# Substitutions in a minibinder against a Dorea Sel1 repeat protein

The target was a Sel1 repeat family protein from an unclassified Dorea, and the sequence used may represent a single domain of it. The site of interest was mostly helical, with a few loop residues, and mixed tyrosines and aliphatic side chains with polar and charged groups.

Target sequence: MEELLKLAEAGDTDAMYQLGRAYQFAKFDDAPDYEKAFFWYSKAAQLRHIEAMTSVADALSLGRGCKRDLEMAHVWYQEVYEIARSGR

Starting minibinder, 68 residues: SVIEEILELVERGDEDEAKRLVEERLEAYEESEDPPSEEEMREIHILNLLEVAFAAGDREMALELLRQ

This is the structural model for those sequences.
Amino acid sequence: MEELLKLAEAGDTDAMYQLGRAYQFAKFDDAPDYEKAFFWYSKAAQLRHIEAMTSVADALSLGRGCKRDLEMAHVWYQEVYEIARSGR
Amino acid sequence: SVIEEILELVERGDEDEAKRLVEERLEAYEESEDPPSEEEMREIHILNLLEVAFAAGDREMALELLRQ
């Protein structure tokens, strides 16, 4: 946890994403922390980390660690789709 | 699996049934009190992106999502 947190605080986007997963799936603790997962996923997503963008959308669609917001979830899914389409 | 069933429907041209299965499966996840596993989260990702691809009429992207 300490190494991953240091990397994420230093701006490592993959570390931000992995920290989000660690909180979501309780990799370090006895229980998930969906609010912290959403926070770190959101930081990585703002830096265009694709898997994190999808994870933010999932959280918004389900209301996990955030208020449920299907419109915003759709915005994020649409952005992931556009990236996949353009990278073809 | 649900992904394999949806793939077969899209390949046969039965997109309406494929869309119905996607919506049905996502609704089941939304109604469940149990958090999805890592594997179930991958399925949720695919299903939500499929809805976007279907809405765009992008059959080729839908097939790529289903075949990963």

All structures and outcomes described here came from model predictions, and none from an experiment. Each design made one substitution in the baseline, meaning the best binder up to that point, and was compared with it. The starting binder could not be placed on the target with confidence, so there were no reliable contacts to reason from at first.

## Design 1: D14E

D14E, in a binder loop, left predicted binding essentially unchanged. Glutamate kept the negative charge of aspartate and added a methylene group. Neither version had a dependable position on the target, and the starting sequence remained the baseline.

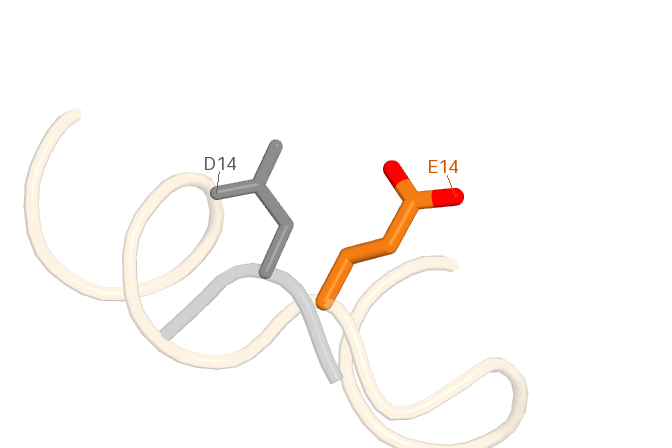
D14E, with the old side chain in gray and the new one in orange; target residues, blue in these close-ups, are too distant to appear here. Dashes in these pictures mark polar contacts in a single prediction; the description keeps to bonds found in a majority of the models.

## Design 2: N48T

Placing N48T in the binder's third helix gave a poorer predicted binder, and it was dropped. Threonine replaced the amide with a hydroxyl on a shorter, branched side chain. With the binding mode uncertain before and after, no particular contact could be blamed.

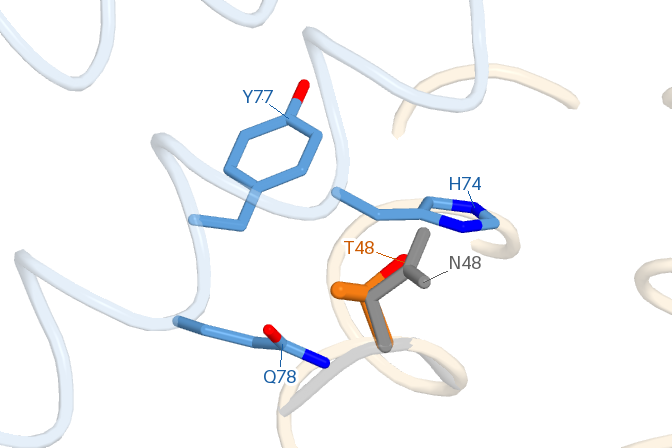
N48T near target H74, Y77 and Q78, with the old binder superimposed on the new pose.

## Design 3: H45M

The predicted effect of H45M, also in helix 3, was negative. A polar ring gave way to a flexible, hydrophobic chain, but the complex remained too poorly defined to show why this hurt. The baseline kept its histidine.

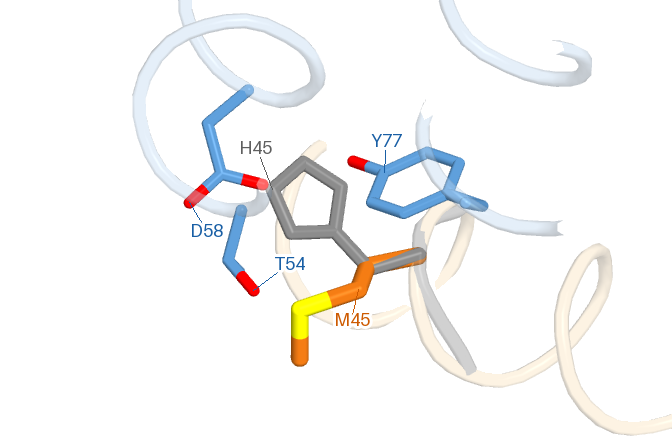
H45M with target T54, D58 and Y77, the old binder overlaid on the new pose.

## Design 4: N48W

N48W, a second substitution at this helix 3 position, was predicted to diminish binding and was discarded. The large indole ring did not bring a reliable pose. Since both threonine and tryptophan fell short, the size or amide chemistry of asparagine may have mattered here.

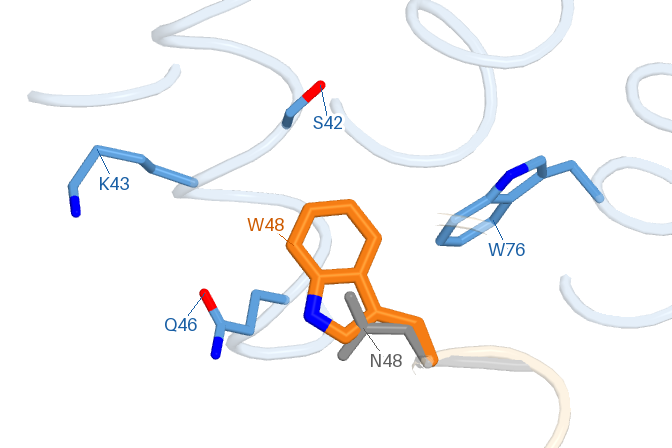
N48W beside target S42, K43, Q46 and W76, with the old binder aligned to the new pose.

## Design 5: D34E

The binder loop substitution D34E was neutral for predicted binding. It lengthened an acidic side chain without altering its charge, and the binder's placement stayed unresolved. It was not carried forward.

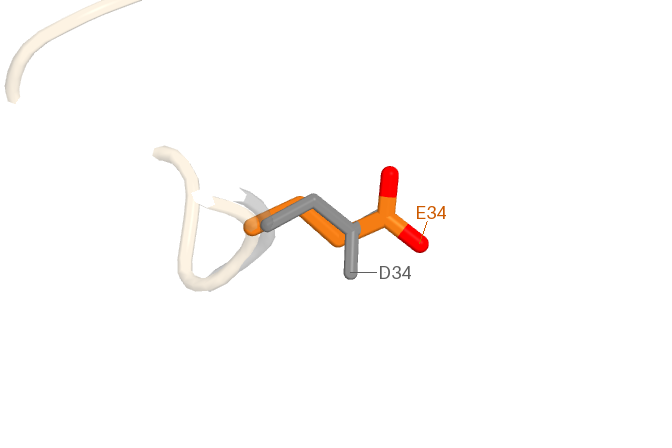
D34E, with no target residue near enough to be shown.

## Design 6: V52K

With V52K in helix 3, the design was a poorer predicted binder, so valine stayed. Lysine put a long, charged side chain in place of a compact hydrophobic one. Burying such a charge is generally costly, although without a trustworthy pose that explanation remained a guess.

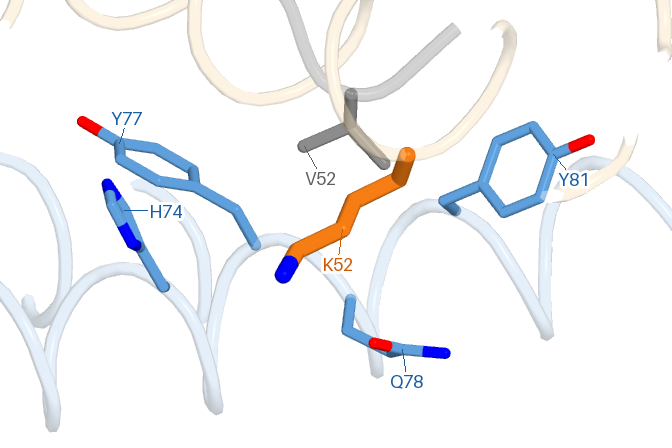
V52K and target H74, Y77, Q78 and Y81.

## Design 7: L65F

L65F, in the binder's fourth helix, was predicted to boost binding greatly. The leucine version had lacked a well-defined position on the target, whereas the new F65 rested against target Y81 and A84.

Those target residues lay about one helical turn apart, offering an aromatic ring beside a small methyl group. Phenylalanine is broader and flatter than leucine, and it plausibly covered this patch well enough to favor one binding arrangement. L65F entered the baseline.

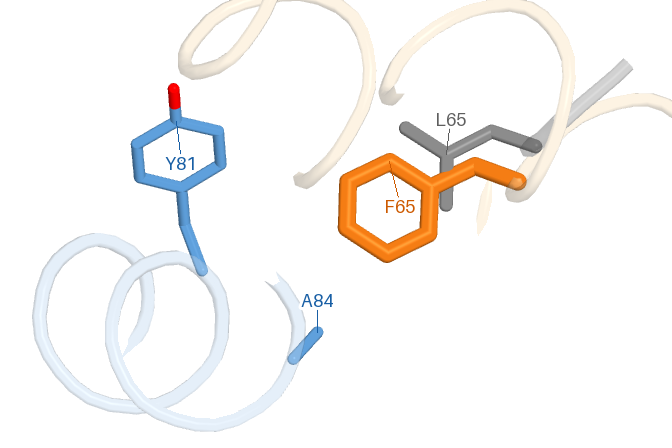
L65F alongside target Y81 and A84.

## Design 8: E30R

Introducing E30R into helix 2 produced a better predicted binder. The original glutamate had only grazed target R68. Arginine reached target S61, L62 and L70 as well as R68, though all of these contacts were light.

Simple charge pairing did not explain the result, because the substitution put a positive side chain near a positive target residue. Arginine's longer reach over the surface may have outweighed that repulsion. The baseline now carried E30R and L65F.

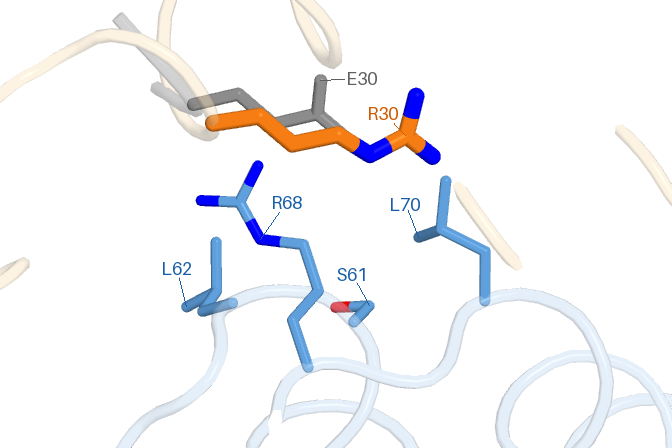
E30R with target S61, L62, R68 and L70.

## Design 9: R30A

At the same binder position, R30A had a strongly negative predicted effect. Alanine gave up the light contacts with target S61, L62, R68 and L70 and made no lasting ones of its own. Elsewhere, binder E64 stopped packing against target R88.

The order at position 30, arginine above glutamate above alanine, followed side-chain length. This suggested that reaching the target mattered, although such faint contacts did not fully account for so large a loss. R30 was retained.

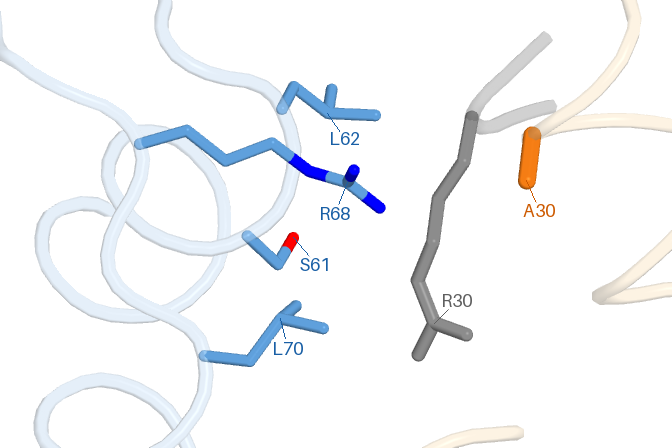
R30A with target S61, L62, R68 and L70.

## Design 10: P35V

P35V, in the loop between binder helices 2 and 3, was predicted to diminish binding. Proline and valine both skimmed target Y34 and R64, so the local contacts offered no explanation.

The differences lay farther away: binder M41 gained packing against target L62 and binder L49 against target Y77, while binder E64 lost its packing with target R88. Proline restricts the backbone, and removing it may have changed how the loop positioned the helices. The baseline kept P35.

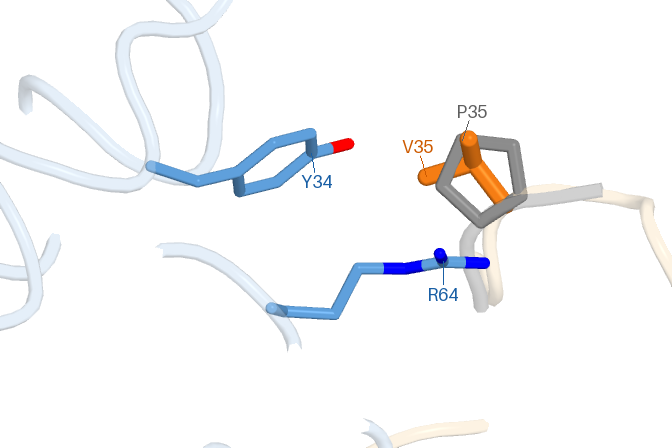
P35V near target Y34 and R64.

## Design 11: E64K

The charge reversal E64K in helix 4 made no appreciable difference to predicted binding. Glutamate had lain against target R88, whereas lysine only brushed it, and binder M61 also lost its packing with that arginine.

Close contact with R88, the last residue of the target sequence, therefore seemed dispensable. By inference, its loss was unlikely to be the main reason for the R30A and P35V outcomes. E64K was not adopted.

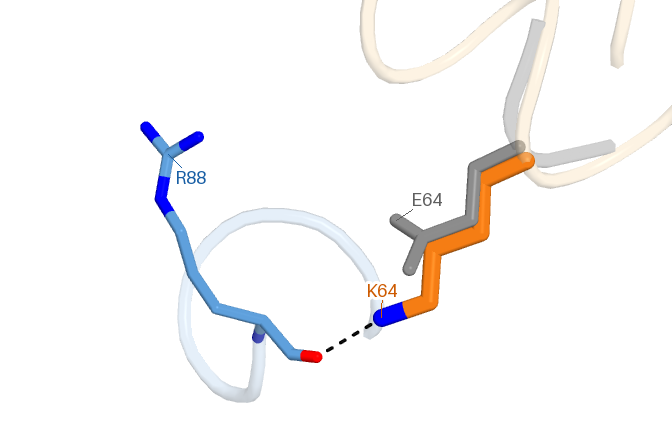
E64K and target R88.

## Design 12: I44Y

I44Y in helix 3 yielded a much better predicted binder. Isoleucine had made only glancing contact with target D58, L62 and Y77. Tyrosine settled against target D58 and L62 and formed a hydrogen bond to target S61. Binder P35 also gained packing against target R64.

This part of the target combined a hydrophobic leucine with polar neighbors. Tyrosine probably suited it by supplying both a ring for packing and a hydroxyl that could reach the serine, though no variant separated these contributions. I44Y joined E30R and L65F in the baseline.

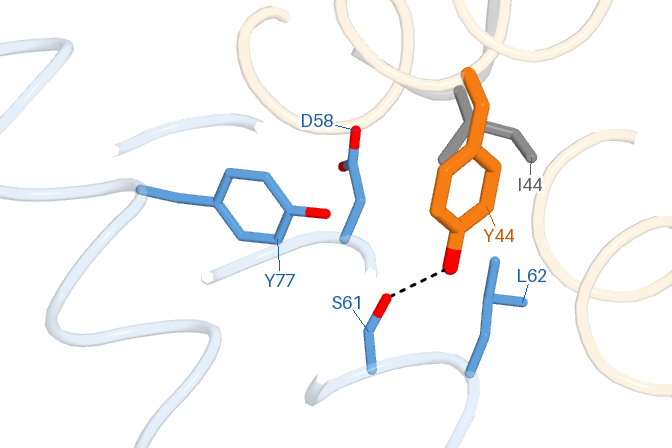
I44Y among target D58, S61, L62 and Y77.

## Design 13: D14E

Tried on the current baseline, D14E neither boosted nor diminished predicted binding. Neither aspartate nor glutamate at this binder loop position kept any contact with the target. A conservative change outside the interface presumably had little to act on, and D14 stayed.

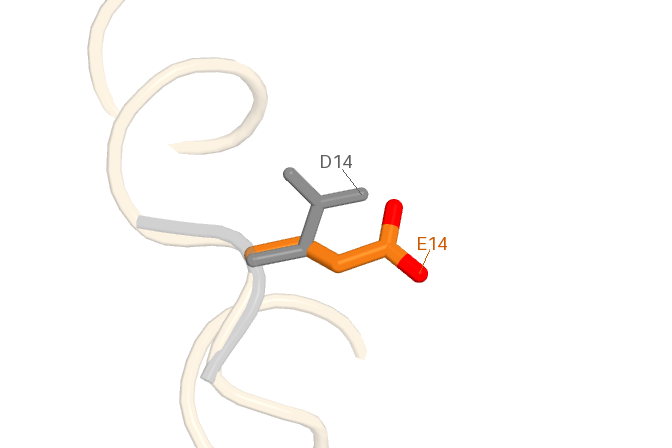
D14E, with no target residue within drawing distance.

## Design 14: E24A

The predicted effect of E24A in helix 2 was negligible. The position made no persistent target contact before or after. Alanine is well suited to helices, so the binder probably tolerated the loss of this acidic side chain without changing shape. The baseline was unaltered.

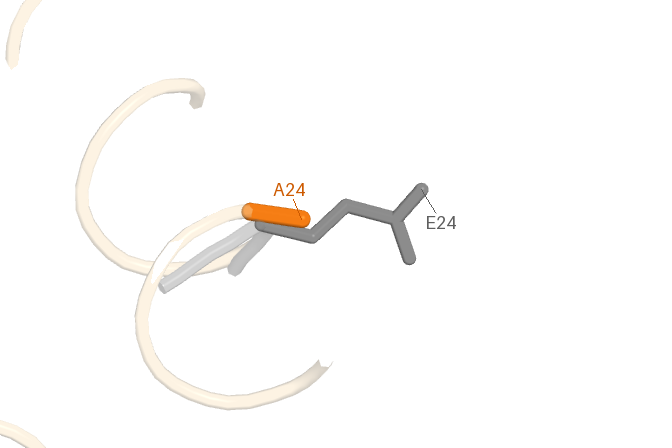
E24A, with no target residue close enough to appear.

## Design 15: E51H

With E51H in helix 3, predicted binding stayed about level. Glutamate had made marginal contact with target H74, and histidine made no consistent contact at all. That interaction apparently contributed little, even though it came from a helix at the interface. E51 remained in the baseline.

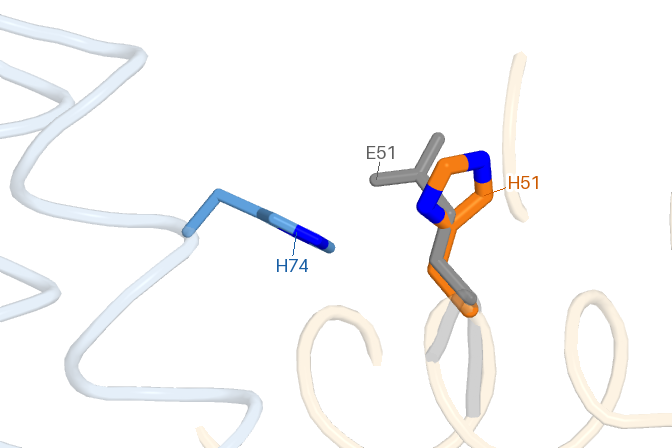
E51H and target H74.

## Design 16: H45G

H45G, in helix 3, had a positive predicted effect. Histidine had pressed against target T54, while glycine only lightly met target T54 and D58. Packing was also lost between binder P35 and target Y34, and between binder P36 and target L62.

The contacts did not explain the gain, and glycine usually destabilizes helices. One possibility was that removing a bulky side chain eased crowding next to binder Y44. That would fit the poorer result with the similarly sized methionine, although H45M had been tested on a different baseline. H45G was carried forward.

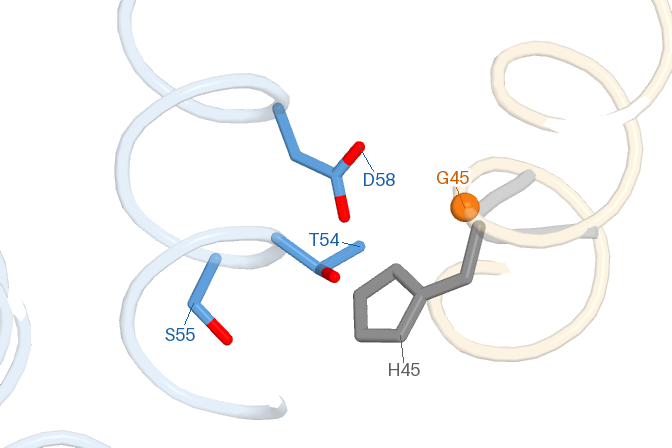
H45G with target T54, S55 and D58.

## Design 17: D58H

D58H, in the loop between binder helices 3 and 4, made a poorer predicted binder. The binder's aspartate had both hydrogen-bonded to target Y81 and packed against it. Histidine lay against target Y81 and R85, but the hydrogen bond was gone.

A carboxylate is a good acceptor for a tyrosine hydroxyl, and the added packing apparently did not make up for losing it. Removing a negative charge near target R85 may also have contributed. Binder D58 was kept.

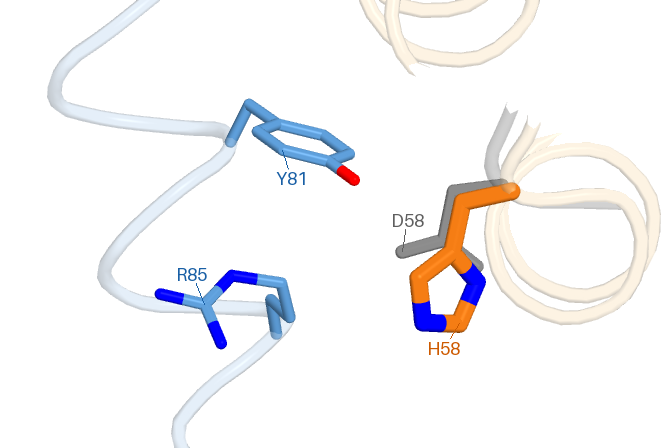
Binder D58H beside target Y81 and R85.

## The resulting binder

The best design overall came from Design 16 and combined E30R, I44Y, H45G and L65F. It was a far better predicted binder than the starting sequence, and its interface was modelled with confidence.

Final sequence: SVIEEILELVERGDEDEAKRLVEERLEAYRESEDPPSEEEMREYGILNLLEVAFAAGDREMALEFLRQ

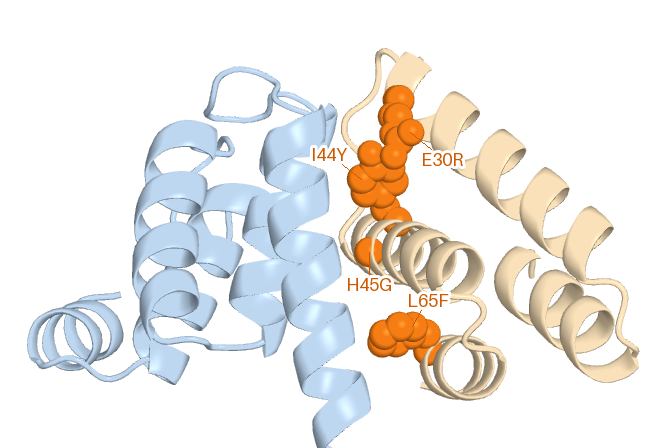
The whole final complex, with the target in pale blue, the binder in pale orange and the side chains that differ from the start as orange spheres.

## What this target wants from a binder

The predictions favored hydrophobic coverage of the target helix bearing Y77 and Y81. Binder L49 lay against target Y77 and V80, and binder V52 against target Y77, Q78 and Y81. Binder A53, A56, M61 and F65 gathered around target Y81, with M61 and F65 also covering target A84. At position 65, aromatic phenylalanine was strongly preferred to leucine.

Hydrogen bonds accompanied this packing, from binder N48 to target Y77 and from binder D58 to target Y81. At the neighboring patch of target D58, S61 and L62, the predictions favored tyrosine at binder position 44, with glycine beside it at 45. Binder M41 extended the packing to target F25, and binder E38 formed salt bridges with target R21 and K27, though neither position was varied. At binder position 30, a long arginine did best despite the nearby positive charge of target R68.

The predictions argued against shortening binder R30 to alanine, replacing the loop residue P35 with valine, or trading the hydrogen bond of binder D58 for histidine packing. On the starting sequence they also disfavored methionine at 45, threonine or tryptophan at 48, and lysine at 52, a position that ended up among the target's tyrosines. The substitutions tried at binder positions 14, 24, 34, 51 and 64 offered no predicted advantage.